The surface that the binder covers on the small subunit of nitrite reductase (NADH) is a patch of strands bordered by loops and a short helix. It offers an isoleucine and several prolines for nonpolar contact, backbone groups for hydrogen bonding, and an arginine and a histidine. The binder is a helical minibinder of 90 residues. All structures and outcomes here are computed predictions, untested by experiment.

Target sequence: MENNWIAIGHIDDIPLRGARCVKTPQGKIAVFRTAENEVFAIEDHCPHKGGPLSQGIVHGKAVTCPLHNWVISLESGKALGADEGAVATIDIRNEAGALSIRLTHQMMAAAE

Starting binder sequence: GISERELEEALEKLEEIKEIFKEEGEKFAKWYIRQLLKLIRLLKKGKLKEFNAEIALSAIERLRERIEDEDMREVISIVEEIFRRWEEEQ

Backbone model:
């Protein structure tokens, strides 16, 4: 499989407890910066009704979607609590503040 | 500690700001303000937790990104200080 790392800017461009929306050929990606200065990238499309997670409220390693207040884990992309659903997580790396995301997902082997 | 009068004034000021955001172009600003109003009410009841304060600080940051008016930004700063003082007292 081919892996493509795309530069998306600098961590200083994202406020603490904030987010940026990155448009890619594969869709919109929400990039979050936690209060602990960690970065996470997930699909910018809440599993409930497609709310823009990049506009949500970041707390801990989670984000609350502004449409119906679903809480999504930034680590796993899964809805937390009683809600069900998930969004894709995207690999992200931070190299001295320079942020990159990987747009290629590995296929899961059916025999595994 | 944080006085009842400070909390009542914060609620009043936030309600005024929320009424200004009636345009559809500011649809998320009202949502952030509603979250802050709920959290101040929890604080008034003595039911605020650290998790709630994290949410408040995040909502403040998102709201600050959308407001340029100096009077409104001063209200946001006052609300932020209320939650930061609450955290220091825990």
């Amino acid at each position: 499989m081919e892996n493509n790392w795309i530069a998306i800017g600098h961590i200083d461009d994202i406020p603490l407890r904030g987010a940026r929306c990155v448009k890619t050929p594969q869709g919109k990606i929400a990039v979050f910066r936690t209060a602990e200065n960690e970065v996470f990238a997930i699909e910018d499309h809440c599993p409930h009704k497609g709310g823009p997670l990049s506009q949500g409220i970041v707390h801990g390693k989670a984000v609350t979607c502004p449409l119906h207040n679903w809480v999504i884990s930034l680590e796993s992309g899964k809805a937390l609590g009683a809600d069900e659903g998930a969004v894709a997580t995207i690999d992200i790396r931070n190299e001295a503040g320079a942020l990159s995301i990987r747009l290629t997902h590995q296929m899961m082997a059916a025999a595994e | 500690g944080i006085s009842e009068r400070e909390l009542e004034e914060a609620l009043e000021k936030l309600e005024e700001i929320k009424e200004i955001f009636k345009e559809e172009g500011e649809k998320f600003a009202k949502w952030y303000i509603r979250q802050l109003l709920k959290l101040i009410r929890l604080l008034k009841k003595g039911k605020l937790k650290e998790f709630n304060a994290e949410i408040a600080l995040s909502a403040i940051e998102r709201l600050r990104e959308r407001i340029e008016d100096e009077d409104m930004r001063e209200v946001i700063s006052i609300v932020e200080e209320i939650f930061r003082r609450w955290e220091e007292e825990q």

On binder helix 2, F28 and W31 lie against target P66, while W31, Y32 and Q35 gather around target I57. Helix 3 reaches target R17 and H59, and its S58 and R62 hydrogen bond to the target backbone. Every substitution is in the binder, and each mutant is compared with the parent sequence, the best design up to that point.

## Mutant 1: I55A

Upon I55A, the complex is predicted to form less readily. On helix 3, I55 rests against target I57 and H59, and with alanine the binder has no reliable placement. In this sequence, the larger side chain may supply needed nonpolar contact.

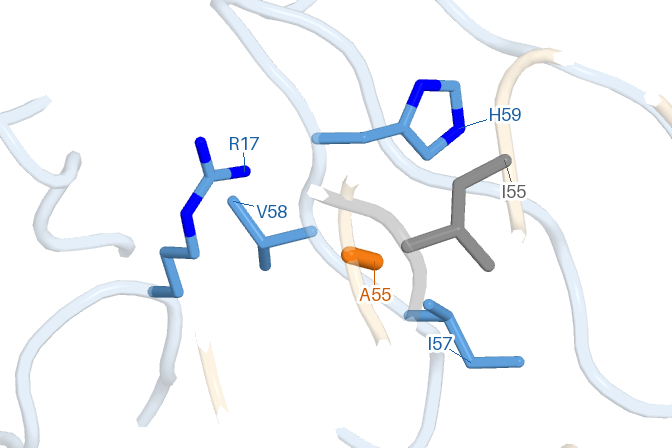
I55A, with the old side chain in gray, the new one in orange, and target R17, I57, V58 and H59 in blue. Dashes in these pictures mark polar contacts in a single prediction; the description keeps to bonds found in a majority of the models.

## Mutant 2: F51D

With F51D introduced, predicted affinity rises sharply. Neither side chain at this helix 3 position holds a steady target contact. Elsewhere, binder S58 shifts its packing from target R17 to I57 and V58, and binder W31 leaves target G56, but these shifts hardly explain so large a gain. F51D joins the parent sequence.

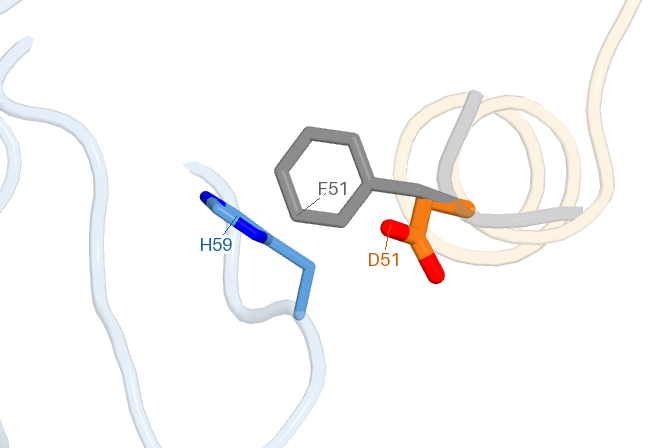
F51D, shown with target H59.

## Mutant 3: Y32R

The Y32R mutant's modelled grip is far looser than before. Y32 hydrogen bonds to the backbone of target Q55 and lies against target I57; with arginine, no dependable binding mode emerges. A flexible, charged chain probably makes a poor replacement for a ring beside isoleucine.

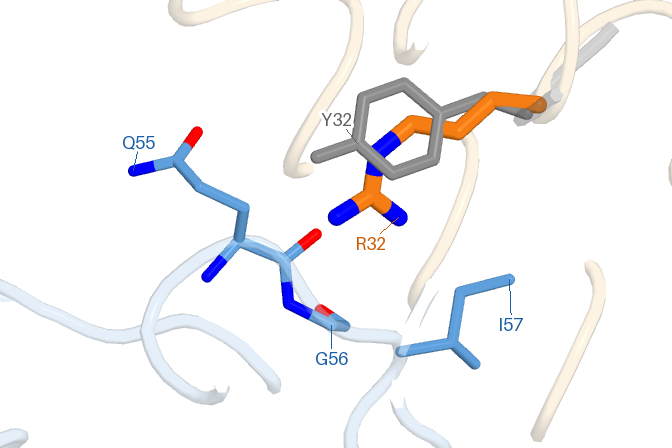
Y32R laid onto the parent's pose, with target Q55, G56 and I57.

## Mutant 4: S58T

For S58T, predicted binding deteriorates. Serine hydrogen bonds to the backbone of target R17 and V58. Threonine keeps the V58 bond and still bonds to R17, though no longer to its backbone. Despite some new contacts elsewhere, binder L57, E61 and R62 lose target R17, P15 and S54 respectively, suggesting that the added methyl group nudges helix 3.

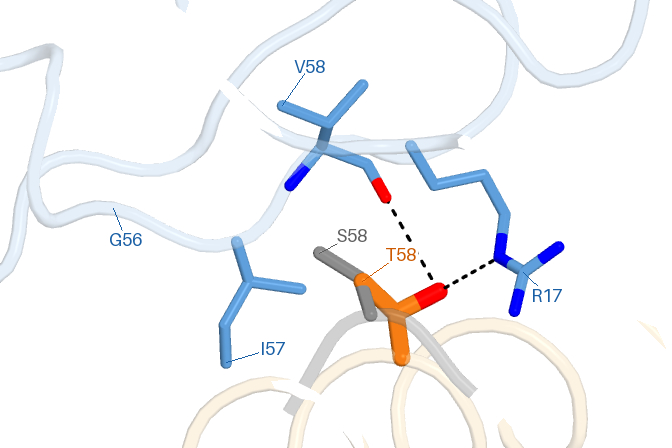
S58T, with target R17, I57 and V58.

## Mutant 5: L57A and R62Y

On this prediction, L57A with R62Y would make binding much weaker. In the parent sequence, L57 leans on target R17, and R62 bonds to the backbone of target S54 and G56. The mutant cannot be placed with confidence. Tyrosine lacks arginine's spread of hydrogen bond donors, but either substitution could be responsible.

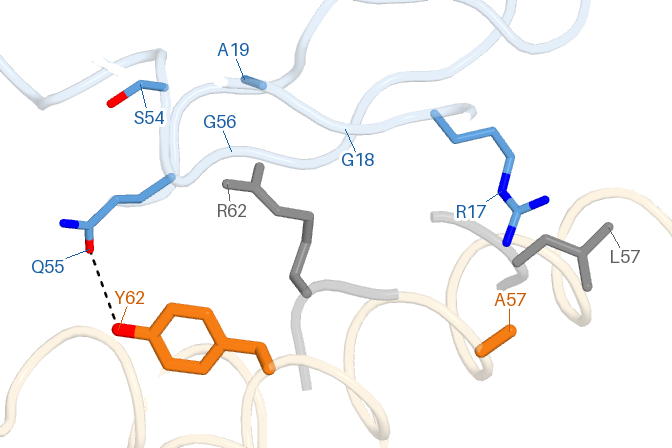
R62Y and L57A, with target R17, S54, Q55 and G56.

## Mutant 6: E54H and E61S

For E54H with E61S, the computed verdict is strongly unfavorable. On helix 3, E54 contacts target H59 and E61 contacts target P15. The histidine only grazes target R17 and V58, and the serine only brushes target P15 and L16. Either loss of contact may matter, as may the loss of negative charge.

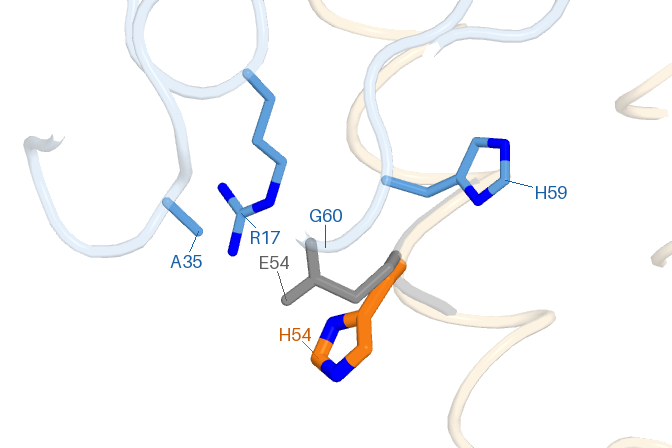
E54H, with target R17, H59 and G60.

## Mutant 7: E61Q

Upon E61Q, the modelled complex forms far less readily. E61 sits against target P15, whereas the glutamine mutant finds no settled position. The two side chains are similar in size, so charge is the likely difference, perhaps through attraction to target R17.

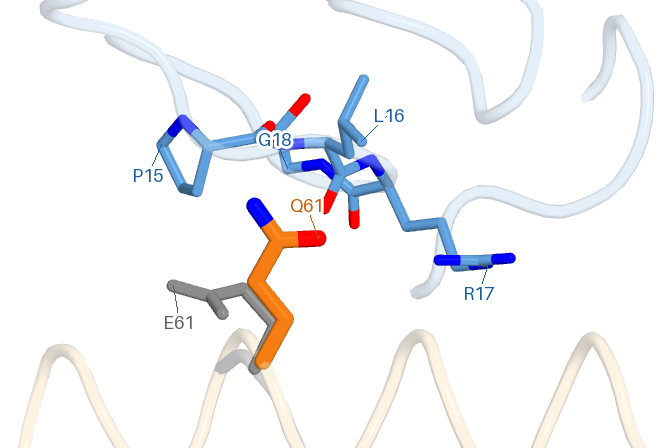
E61Q laid onto the parent's pose, with target P15, L16 and R17.

## Mutant 8: Y32F and L57Y

With Y32F and L57Y introduced, expected affinity falls steeply. Phenylalanine lacks the hydroxyl with which Y32 bonds to the backbone of target Q55, and a bulkier ring replaces the leucine beside target R17. The binder's placement becomes uncertain, and the two effects cannot be separated.

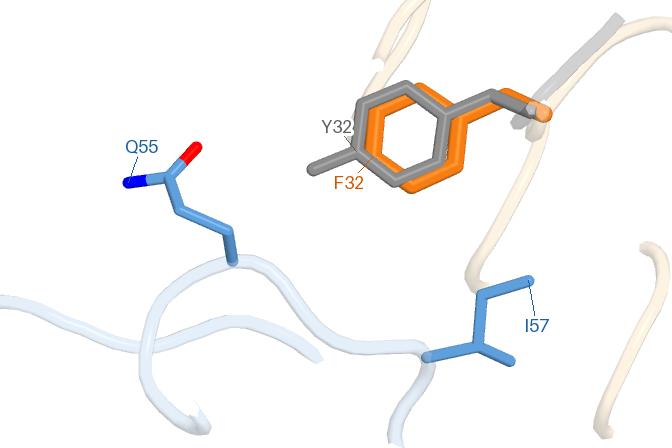
Y32F, with target Q55 and I57.

## Mutant 9: E54M and R62K

With E54M and R62K, the predicted grip is far looser. No trustworthy arrangement of the complex remains. Methionine removes the charge beside target H59, and lysine may be unable to span the backbone of target S54 and G56 as arginine does. Either could account for the result.

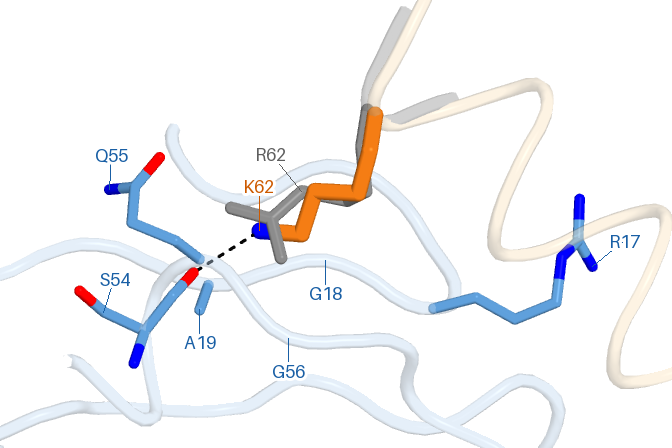
R62K, with target S54, Q55 and G56.

## Mutant 10: F28M and Y32W

For F28M with Y32W, computed binding deteriorates greatly. F28 touches target P52, Q55, P66 and L67, of which methionine retains only Q55 and P66. Tryptophan keeps the bond to the backbone of target Q55 but rests on that residue instead of I57. Nonpolar contact thins at both positions, a plausible cause of the decline.

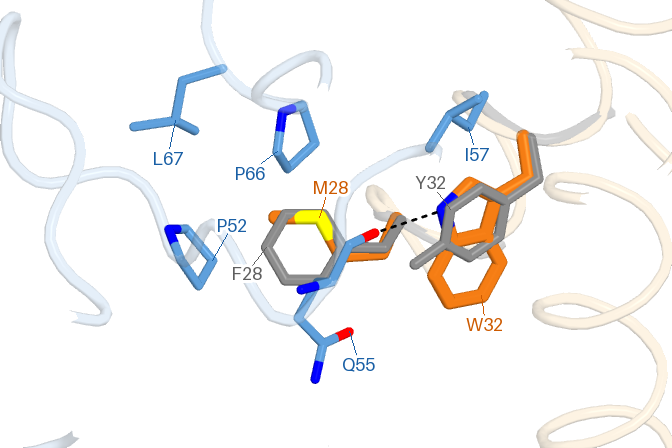
F28M and Y32W, with target P52, Q55, I57, P66 and L67.

## Mutant 11: E54D

On this prediction, E54D would make binding stronger. Aspartate keeps glutamate's contact with target H59 and adds a salt bridge to target R17 and a hydrogen bond to the backbone of target G60. Binder S58 also settles back against R17. The shorter side chain seems to position the same charge better. E54D joins F51D in the parent sequence.

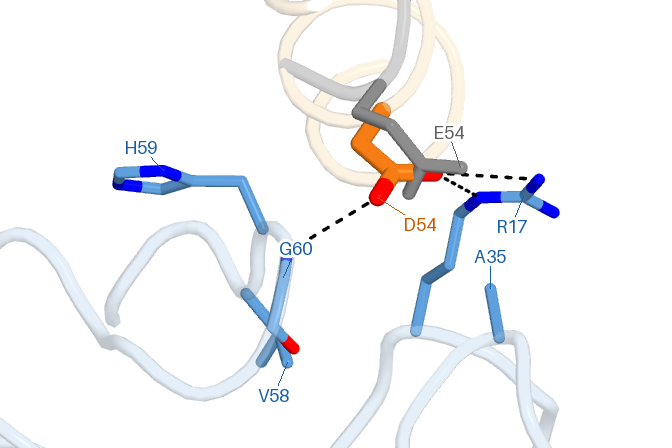
E54D, with target R17, H59 and G60.

## Mutant 12: Y32W

For Y32W alone, the predicted verdict is strongly unfavorable. Where tyrosine engages target Q55 and I57, tryptophan now yields no convincing placement. It is therefore harmful without F28M, perhaps because the larger ring cannot serve both target residues at once.

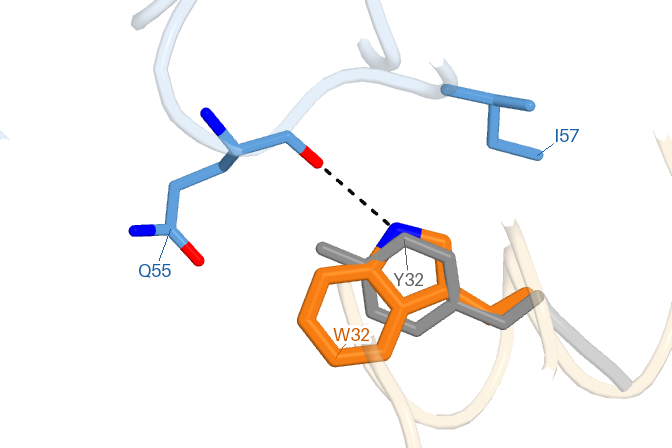
Y32W, with target Q55 and I57.

## Mutant 13: S58M and E61G

Upon S58M and E61G, the complex is expected to form much less readily. Methionine touches only target R17, giving up serine's backbone hydrogen bonds and its contact with target I57 and V58. Glycine loses target P15, and binder D54 parts from target H59 and G60. Methionine's bulk may displace helix 3, and glycine may destabilize it.

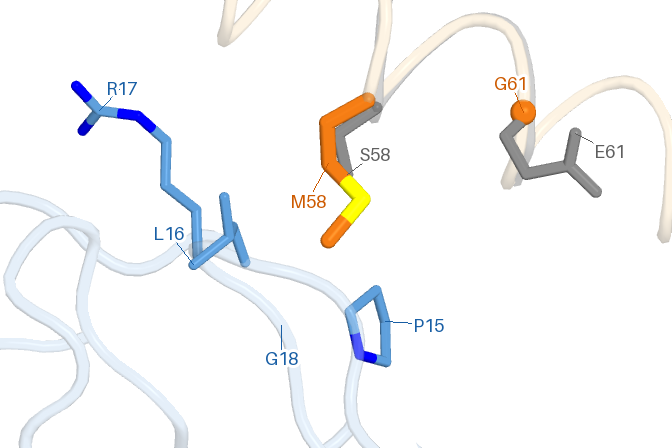
S58M and E61G, with the parent binder laid onto the new pose beside target P15, L16, R17 and G18.

## Mutant 14: Y32T

With Y32T introduced, modelled affinity falls sharply. The binder has no well-defined position on the target. Threonine has a hydroxyl too, but is probably too short to reach the backbone of target Q55 or cover target I57 as tyrosine does.

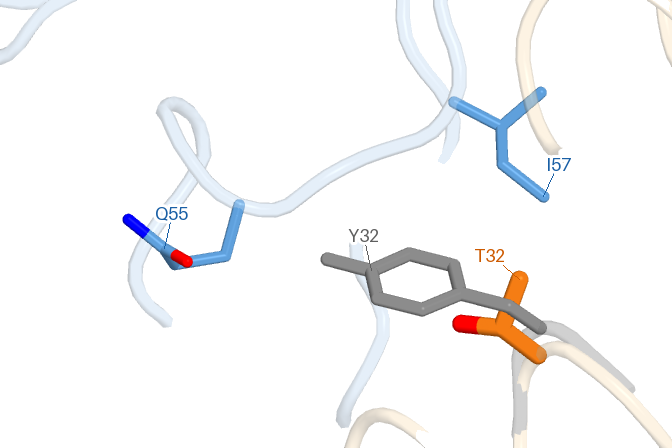
Y32T laid onto the parent's pose, with target Q55 and I57.

## Mutant 15: D54N and E61K

With D54N and E61K, the computed grip is far looser. The mutant cannot be positioned reliably. Asparagine cannot form the salt bridge from D54 to target R17, and lysine reverses the charge beside target P15. Both make helix 3 more positive, which probably suits the target's arginine poorly.

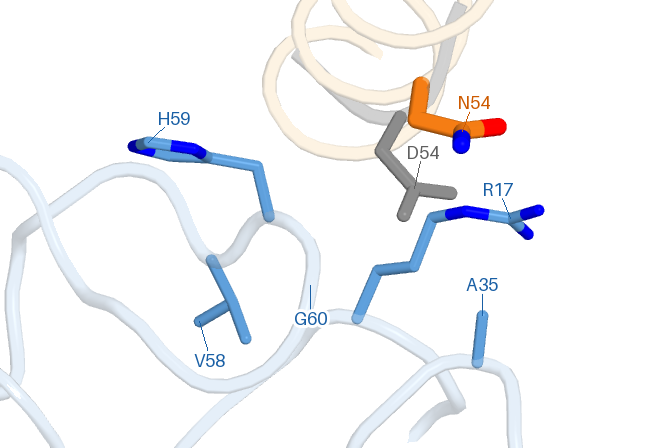
D54N laid onto the parent's pose, with target R17, H59 and G60.

## Mutant 16: I55A and M72R

For I55A with M72R, predicted binding improves. Alanine keeps isoleucine's contact with target H59 but loses target I57. Position 72, on helix 4, has no steady target contact before or after. Binder D51 now touches and hydrogen bonds to target H59, and binder W31 gains a bond to the backbone of target P66.

Recall that I55A was unfavorable in the starting sequence. A small residue may now let D51 approach the histidine, but the parent also carries D54, and M72R may contribute indirectly, so neither substitution earns the credit alone. Both enter the parent sequence.

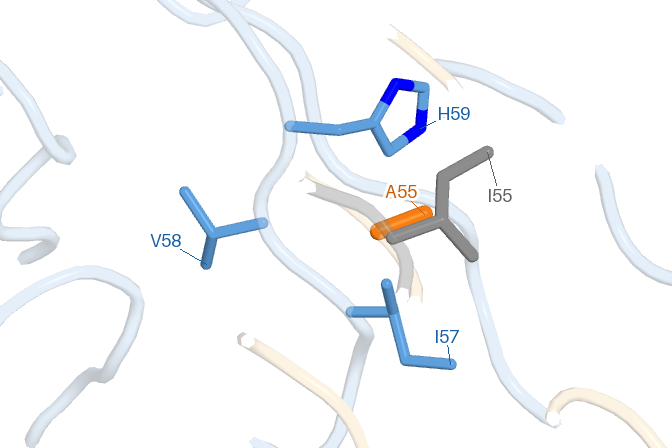
I55A, with target I57, V58 and H59.

## Mutant 17: Y32A

On this prediction, Y32A would make binding much weaker. Alanine removes both the ring that meets target I57 and the hydroxyl that bonds to target Q55, which probably explains why no clear binding mode survives.

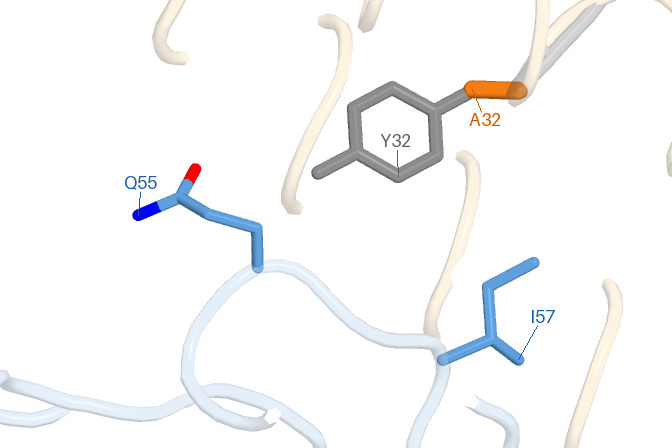
Y32A laid onto the parent's pose, with target Q55 and I57.

## Mutant 18: Y32D and Q35F

For Y32D with Q35F, the modelled verdict is strongly unfavorable. Both original residues lie against target I57, and the mutant's placement is unresolved. A charge beside isoleucine is a likely liability, though the contribution of Q35F is unknown.

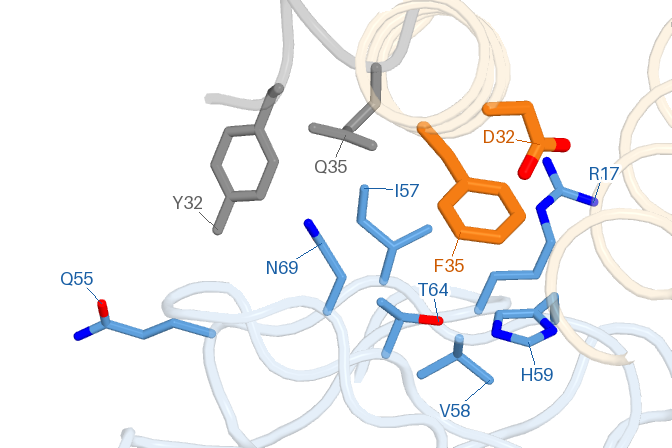
Q35F and Y32D, with target Q55, I57 and H59.

## What this target wants from a binder

The best design is mutant 16, which carries F51D, E54D, I55A and M72R. It is predicted to bind far better than the starting sequence, and its interface is modelled with confidence.

Final binder sequence: GISERELEEALEKLEEIKEIFKEEGEKFAKWYIRQLLKLIRLLKKGKLKEDNADAALSAIERLRERIEDEDRREVISIVEEIFRRWEEEQ

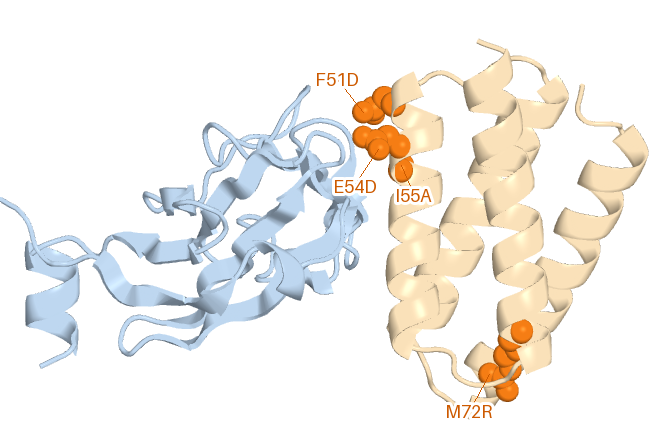
The whole final complex, with the target in pale blue, the binder in pale orange, and the side chains that differ from the start as orange spheres.

On binder helix 2, the predictions favor aromatic residues over target I57 and P66. Position 32 wants tyrosine, whose ring covers I57 while its hydroxyl reaches the backbone of target Q55; arginine, tryptophan, threonine and alanine each fare far worse. F28 and W31 complete this patch, although F28 is never changed alone and W31 is never changed at all.

On helix 3, the predictions favor aspartate at 51 and 54, beside target H59, with D54 also pairing with target R17. They favor a small serine at 58 for bonding to the target backbone, and glutamate over glutamine at 61. L57 against target R17 and the backbone-bonding R62 appear worth keeping, on evidence from paired substitutions only. In the final design, binder E65 also forms a salt bridge with target R20.

The changes to avoid are replacing Y32, enlarging S58 and removing negative charge at 54 or 61. Position 55 depends on context: the predictions disfavor alanine in the starting sequence but accept it alongside D51, D54 and R72.